The binder covers a mostly helical surface of the ribonuclease VapC from Sphingomonadales, where a small hydrophobic patch lies among arginines and acidic side chains. The structures and binding effects described here are all computed, and none has been measured.

Target sequence: MIGVMVTPAGVPPDPMYMLDTNVCIDFARARSENLRDKMRENFASGLAISAITLSELRVGARESGDDTRDDELLDTLIRLIDVHSYDDAAADAYGRIARQIGIRRRNFDRLIAAHAVSLGLTLITRNAADFADVPGLTVENWTL

Starting minibinder, 91 residues: MSKKEKRQDRKDRRELTRVATEALAVVAKNPEKAFKILSKLEGNPYALDAEAVFKKAATNAKMREKVKDVLKDGKKKDAKDAKEEAKEEKQ

Predicted complex (target, then binder):
């Protein structure tokens, strides 16, 4: 073929990365230049969050009309990236992962990790050690 | 935020909405013109990463719709700010 790549049927080219909750907050609060640069570089490739991450962000949200600049930048980010519903494939991946490494009732990290695994996405986190035991997960830290 | 900072913040939001709306109108047909328009946002804190967003929007209709929706909300916020400014001027 003459140098035009054809996307295979059933394999969408984007998104490639799933952001965890803290990364979204760190981005909106401009806490890392490296994170900002990585987000910019990879925006076209595809950035996503789990609906679970959206739920966590909604817990911290203020009522309408009471937003700060950081809250507005966060809302804009969420609207410009993909938000993935937690579907049957995510639940199946969670079951497999939880049988191997257990569950943690007090945070959603393993639910989010399983979601990234089910979608074949690389999880972006500032704390890669927290995910080192998750089978099938690729993790990157964009704050380094 | 001080009254001066709130005024500047409102100016920055209005500038973003105006300039990004203009750029969005042309980005699919003439990306170079859209980026020239976006250059007016130099130093605007709300326009961070606008170039990366519009690079995707140039070839991605779904992204153009997402940007359109964000700007629609920006226009609503600008109208709300204008009402608040009118109330402040009467006090």
């Amino acid at each position: 073929m003459i140098g035009v790549m054809v996307t295979p049927a059933g394999v969408p080219p984007d998104p490639m990365y799933m952001l965890d909750t803290n990364v979204c907050i760190d981005f909106a609060r401009a806490r890392s230049e490296n994170l900002r640069d990585k987000m910019r570089e990879n925006f076209a490739s595809g950035l996503a969050i789990s609906a679970i991450t959206l739920s966590e962000l909604r817990v911290g949200a203020r009522e309408s009309g009471d937003d700060t600049r950081d809250d507005e930048l966060l809302d804009t980010l969420i609207r410009l990236i993909d938000v993935h519903s937690y579907d049957d494939a995510a639940a199946d991946a969670y079951g497999r992962i939880a049988r191997q490494i257990g569950i943690r009732r007090r945070n959603f990290d393993r639910l989010i990790a399983a979601h990234a695994v089910s979608l074949g996405l690389t999880l972006i986190t500032r704390n890669a050690a927290d995910f080192a035991d998750v089978p099938g997960l690729t993790v990157e830290n964009w704050t380094l | 935020m001080s009254k001066k900072e709130k005024r500047q913040d409102r100016k920055d939001r209005r500038e973003l909405t105006r300039v990004a709306t203009e750029a969005l109108a042309v980005v699919a047909k003439n990306p170079e013109k859209a980026f020239k328009i976006l250059s007016k946002l130099e130093g605007n804190p709300y326009a961070l990463d606008a170039e990366a967003v519009f690079k995707k929007a140039a070839t991605n209709a779904k992204m153009r719709e997402k940007v359109k929706d964000v700007l629609k909300d920006g226009k609503k916020k600008d109208a709300k700010d204008a009402k608040e400014e009118a109330k402040e001027e009467k006090q």

The patch is formed by the target's Phe43 and Leu80. Against it sit the binder's Val53 and Lys56, from helix 3, and Met63, Lys66 and Val70, from helix 4. Salt bridges surround these contacts, and the binder's helix 1 reaches the target's Arg69 and Glu72. All mutations below are in the binder.

The first variant is V53I + K66M. Val53 rests on the target's Phe43 and Leu80, while Lys66 lies against Leu80, hydrogen-bonds to the backbone of Ile81 and forms a salt bridge with Asp82. The variant shows far poorer predicted binding than the starting design, which is retained. No reliable bound arrangement emerges. Methionine cannot supply lysine's charge or donate its hydrogen bond, which is a plausible cause, although the two mutations are not separated here.

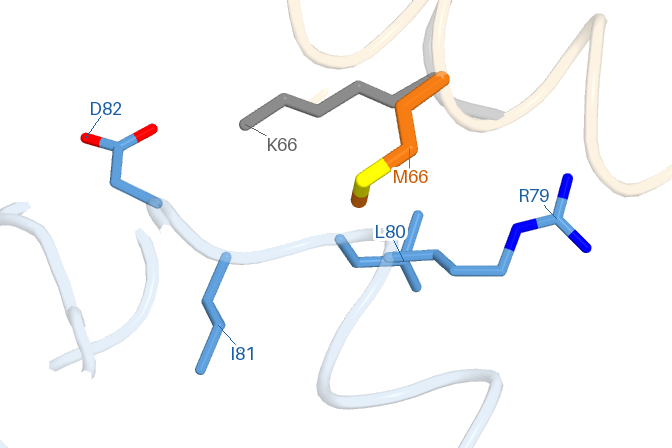
K66M overlaid on the earlier pose, with the old side chain gray, the new one orange and the target's Arg79, Leu80, Ile81 and Asp82 blue. Throughout, dashed lines are the polar contacts of just the one model drawn; the text goes by what most predictions agree on, which may be fewer bonds.

E42K reverses the charge of Glu42, a loop residue with no lasting contact with the target. With E42K in place, the starting design is predicted to be outperformed as a binder, so this becomes the best design so far. Lys42 makes no lasting contact either, but the binder's Met1 now leans on the target's Arg69, and its Lys77 on Glu72. Any benefit is presumably indirect.

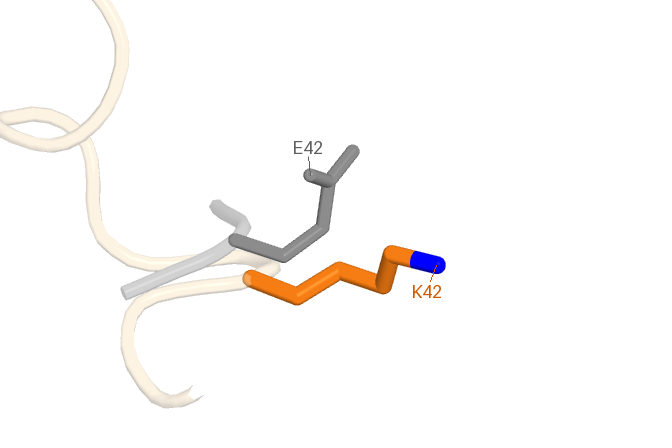
E42K, with the old binder overlaid on the new pose and no target residue near enough to draw.

L48K + A61P changes Leu48 in helix 3, which at this stage touches the target's Arg40, and Ala61 in helix 4, which has no steady partner on the target. When the pair is introduced, the computed verdict for binding is improvement, and both mutations are carried forward. Lys48 still lies against Arg40, despite their like charges, and Pro61 stays out of the interface. These contacts do not explain the gain.

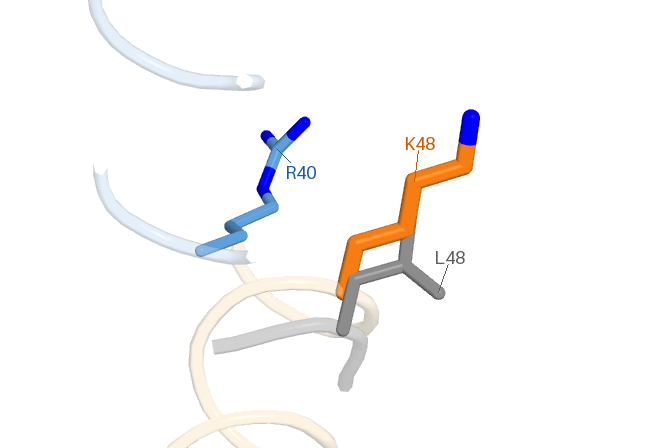
L48K beside the target's Arg40.

V53I + D69E lengthens two side chains by a carbon each. Val53 sits on the target's Phe43 and Leu80, and Asp69, in helix 4, has a backbone hydrogen bond to the target's Arg79. For the modelled complex, this is a roughly affinity-neutral change, and it is not kept. Both new residues make the same contacts as the old. The patch appears to have room for isoleucine, which points to K66M as the likelier problem in the first variant.

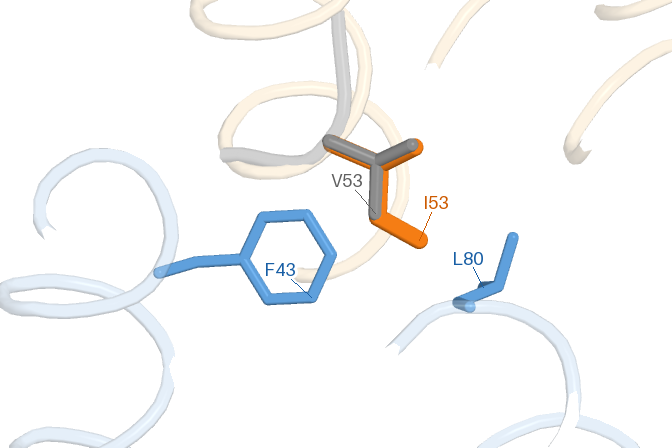
V53I with the target's Phe43 and Leu80.

D9E + K66L alters Asp9 in helix 1, which lies against the target's Arg69, and Lys66, which touches Leu80 and pairs with Asp82. Predicted affinity following these mutations turns out much lower, and the best design so far stands. Glu9 keeps the contact with Arg69, but Leu66 only grazes Arg79 and Leu80 and has no salt bridge. A backbone hydrogen bond from the binder's Pro45 to the target's Arg36 also disappears. Leucine probably lacks both the reach and the charge that suit position 66.

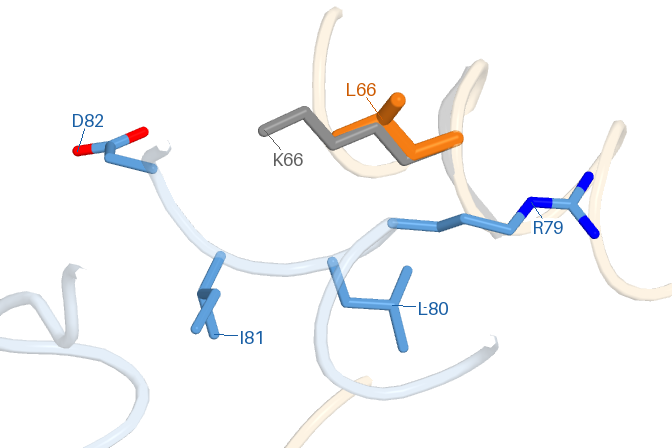
K66L with the target's Arg79, Leu80, Ile81 and Asp82.

In M1F + D9R + V53Y, the outgoing Met1, at the binder's N terminus, and Asp9 both touch the target's Arg69, while Val53 covers the hydrophobic patch. What the trio does in the prediction is sharply reduce binding, so it is dropped. The binder can no longer be placed with confidence. Tyrosine may be too bulky for the space that valine fills, and Arg9 would bring a positive charge up to Arg69, but the share of each mutation is unknown.

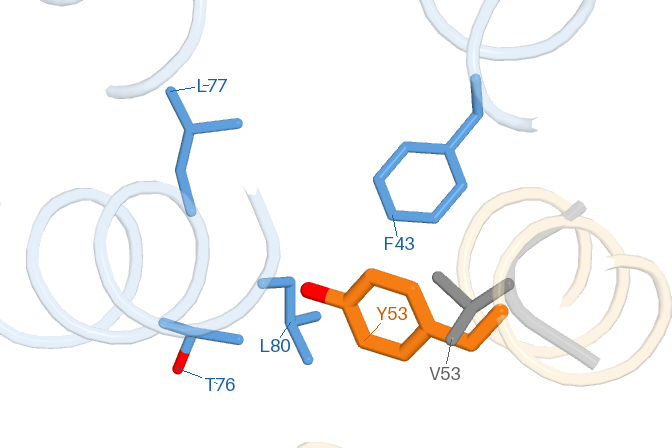
V53Y overlaid on the earlier pose, with the target's Phe43, Thr76, Leu77 and Leu80.

R13K + D73N involves two salt bridges, one from Arg13 in helix 1 to the target's Glu72 and one from Asp73 in helix 4 to the target's Arg79. The variant shows much poorer computed binding and is set aside. There is no dependable structure from which to read new contacts. Asparagine removes a charge and lysine offers fewer hydrogen bonds than arginine, so disturbing both bridges at once may be the cost. That does not make either one essential on its own.

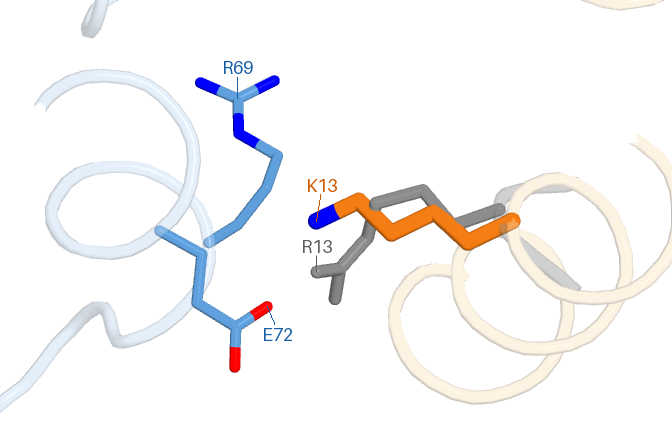
R13K overlaid on the earlier pose, with the target's Arg69 and Glu72.

M1E + D49E + K66L spans the interface. Met1 touches the target's Arg69, Asp49 in helix 3 bridges to Arg36 and Arg40, and Lys66 reaches across Leu80 to Asp82. If these mutations go ahead, the best design so far is expected to remain the better binder by a wide margin. The modelled complex is too uncertain to inspect. K66L has now appeared in two large setbacks with different partners, which casts suspicion on the loss of its positive charge.

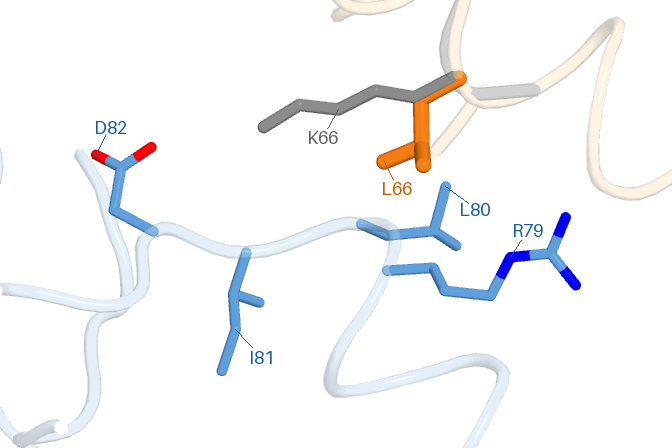
K66L overlaid on the earlier pose, with the target's Arg79, Leu80, Ile81 and Asp82.

D49R + K66H replaces Asp49, the partner of the target's Arg36 and Arg40, and Lys66, the partner of Leu80 and Asp82. If the pair is introduced, the predicted verdict for binding is severe impairment, so neither is kept. No trustworthy pose is found. Arg49 would face two other arginines, and histidine is shorter than lysine and mostly uncharged at neutral pH, so the salt bridges are probably lost at both sites.

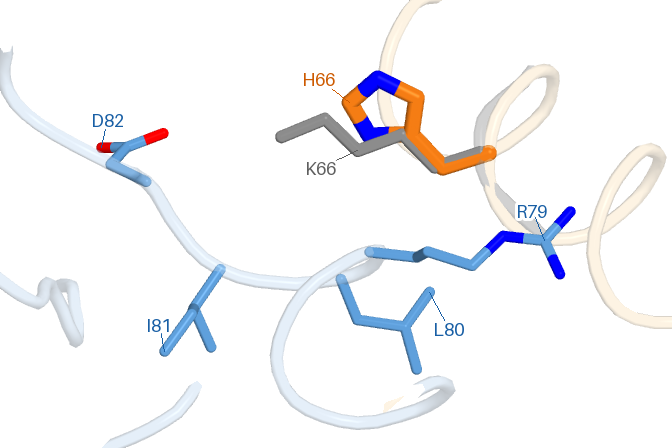
K66H overlaid on the earlier pose, with the target's Arg79, Leu80, Ile81 and Asp82.

R18D + D73K + K77D reverses three charges. Arg18 in helix 1 has no stable target contact, while in helix 4 Asp73 pairs with the target's Arg79 and Lys77 with Glu72. For the binder in complex with the target, this is computed to be about affinity-neutral, and it is not adopted. Lys73 lies along Arg79, and Asp77 sits near the like-charged Glu72. The binder's Asp69 loses its backbone hydrogen bond to Arg79, while its Val70 gains contact with the target's Thr76. These two salt bridges seem dispensable, or else the new packing makes up for them.

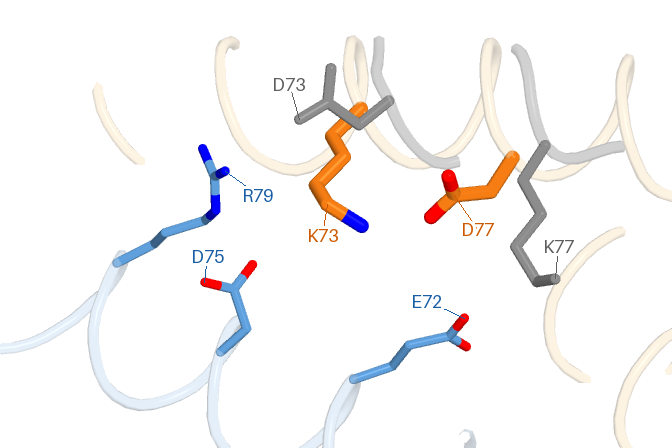
D73K + K77D with the target's Glu72, Asp75 and Arg79.

In K56L + M63E + D73A, the original Lys56 rests on the target's Phe43 and Ala44, Met63 covers Phe43 and Leu80, and Asp73 pairs with Arg79. Modelled affinity after the change turns out far lower, and the variant is discarded. It has no well-defined position on the target. Since the Asp73 bridge has already been lost once without clear harm, a likelier cause is the charge that Glu63 would press onto the hydrophobic patch, though K56L may contribute.

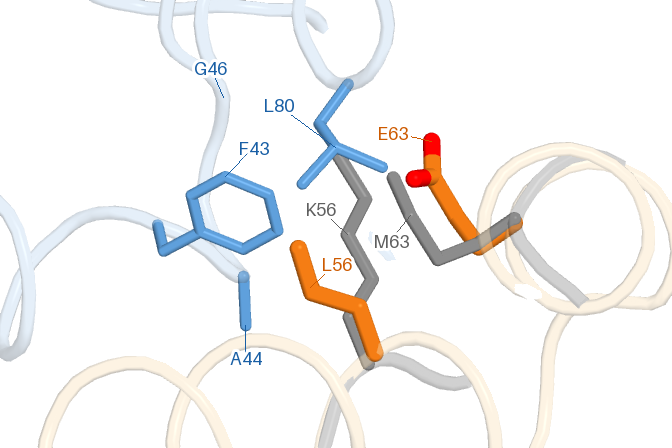
K56L + M63E overlaid on the earlier pose, with the target's Phe43, Ala44, Gly46 and Leu80.

V53E + V70Y exchanges two valines, Val53 on the target's Phe43 and Leu80 and Val70 on Arg79 and Leu80. Its predicted effect is, basically, to cut binding steeply, and both valines stay. The new contacts cannot be assigned reliably. Burying a glutamate against nonpolar side chains is costly because it must shed water, and a tyrosine ring may not fit at position 70. Either could account for the result.

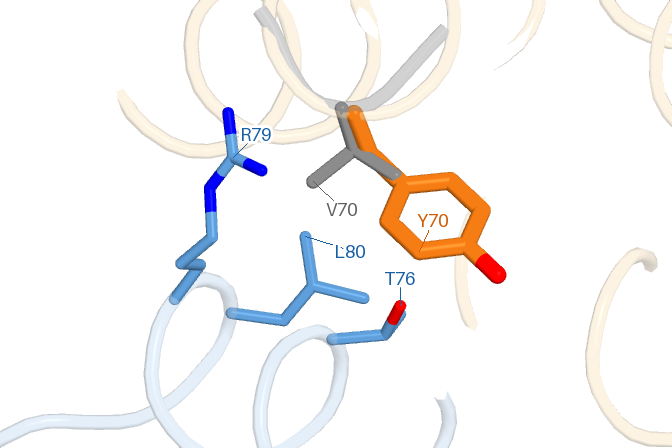
V70Y overlaid on the earlier pose, with the target's Thr76, Arg79 and Leu80.

D9Y + K66R + G74A changes Asp9, next to the target's Arg69, along with Lys66, on Leu80 and Asp82, and Gly74, a helix 4 residue without a steady target contact. The variant shows better predicted binding and becomes the best design so far. Tyr9 lies against both Arg69 and Glu72 and hydrogen-bonds to the latter. Arg66 preserves the Leu80 contact and the Asp82 salt bridge, and Ala74 remains off the interface. Elsewhere, the binder's Tyr46 meets the target's Leu73, and its Lys77 gives up the bridge to Glu72. Broader packing by tyrosine, arginine's pairing with a carboxylate and alanine's preference for helices could all help, and none can be singled out.

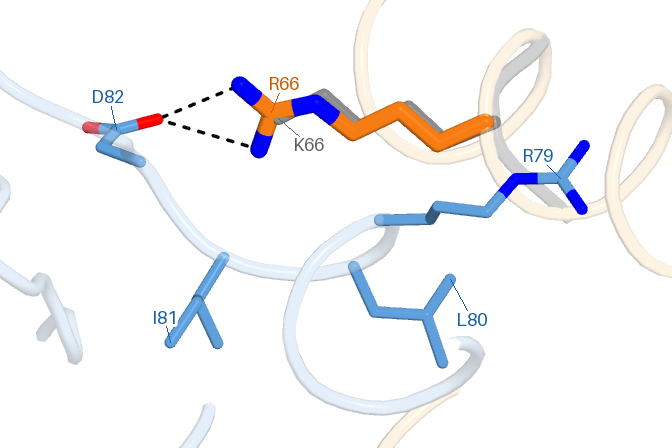
K66R with the target's Arg79, Leu80, Ile81 and Asp82.

R13E + R66M substitutes two binder arginines. Arg13 pairs with the target's Glu72, and Arg66 lies over Leu80 to pair with Asp82. Should this change go ahead, the best design so far is predicted to be much the better binder, and so it stays. No convincing complex is obtained. Glu13 could repel Glu72, while Met66 repeats a pattern in which every variant without lysine or arginine at this position fares badly.

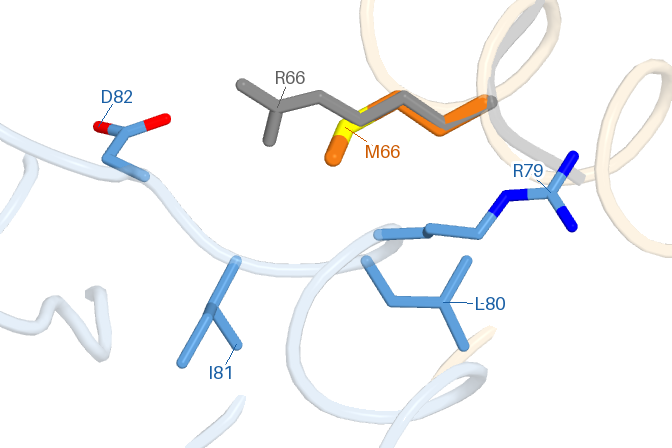
R66M overlaid on the earlier pose, with the target's Arg79, Leu80, Ile81 and Asp82.

R13E + D69E combines the same change at Arg13, the partner of the target's Glu72, with one at Asp69, which has the backbone hydrogen bond to Arg79. With these introduced, the computed verdict for binding is essentially no change, and they are not carried forward. Glu13 has no lasting target contact, Glu69 keeps the backbone bond, and the binder's Lys77 regains its salt bridge with Glu72, perhaps standing in for Arg13. This tolerance suggests that R66M is the main liability in the previous variant.

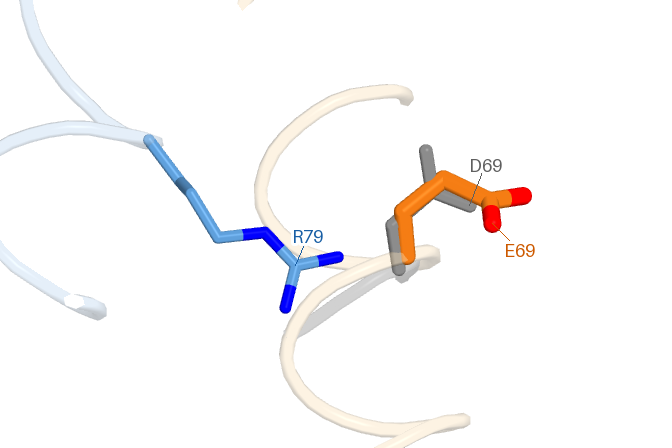
D69E with the target's Arg79.

V67M lengthens Val67 in helix 4, which only brushes the target's Leu80. In the modelled complex, the mutation is close to affinity-neutral, and valine is retained. Met67 makes the same glancing contact, so the position probably lies too far to the edge of the patch for the extra length to matter.

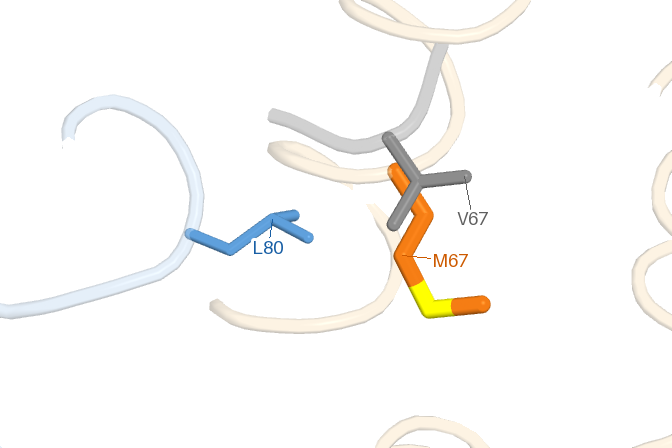
V67M with the target's Leu80.

D49E, on its own, extends Asp49, which forms salt bridges with the target's Arg36 and Arg40. Predicted affinity following D49E turns out about the same, and aspartate stays. Glu49 holds both bridges and also rests against both arginines, suggesting that charge matters more here than length. It also makes D49E an unlikely sole cause of the setback with M1E + D49E + K66L.

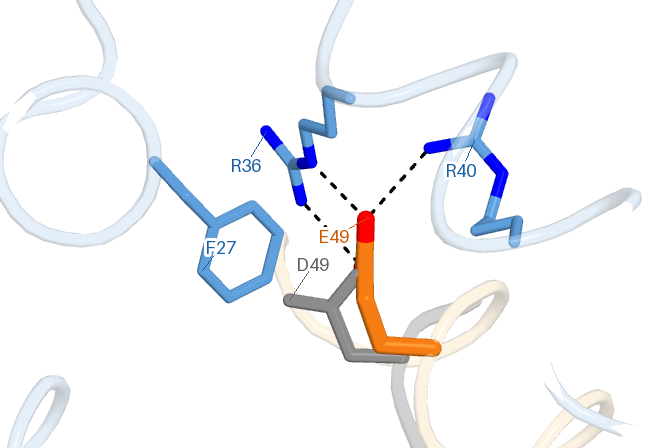
D49E with the target's Phe27, Arg36 and Arg40.

The best design overall carries D9Y + E42K + L48K + A61P + K66R + G74A. It is predicted to bind far better than the starting design, and its interface is modelled with confidence.

Final sequence: MSKKEKRQYRKDRRELTRVATEALAVVAKNPEKAFKILSKLKGNPYAKDAEAVFKKAATNPKMRERVKDVLKDAKKKDAKDAKEEAKEEKQ

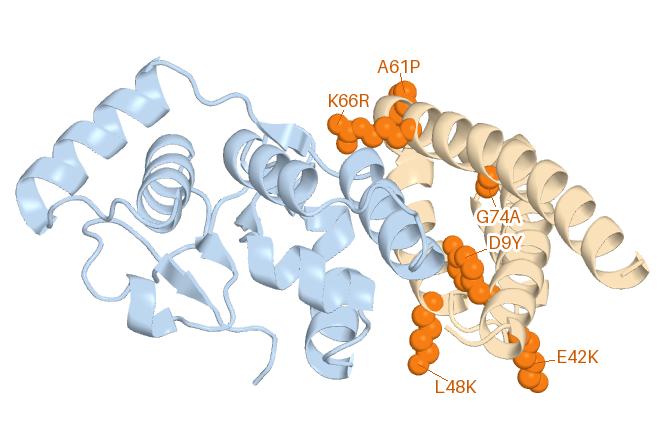
The whole final complex, with the target pale blue, the binder pale orange and the side chains that differ from the start as orange spheres.

The predictions favor a binder that covers the target's Phe43 and Leu80 with moderately sized nonpolar side chains: valine or isoleucine at 53, methionine at 63 and valine at 70. Beside them, the binder's Lys56 lies on Phe43 and Ala44 and pairs with the target's Asp14. The most consistent preference is for lysine or arginine at binder position 66, long enough to lie across Leu80 and charged to pair with Asp82. Position 49 suits either acidic residue, facing the target's Arg36 and Arg40. Tyrosine at 9 adds contact with the target's Glu72, though its predicted benefit is seen only alongside other mutations, as is that of Lys48, Pro61 and Ala74. Lys42 is favored on its own, without a steady target contact.

The outer salt bridges from binder positions 13, 73 and 77 look more negotiable, although changing 13 and 73 together is disfavored. Judging from variants with several mutations each, the predictions argue against acidic residues at 53 or 63, tyrosine at 53 or 70, arginine at 49 and, above all, losing the positive charge at 66.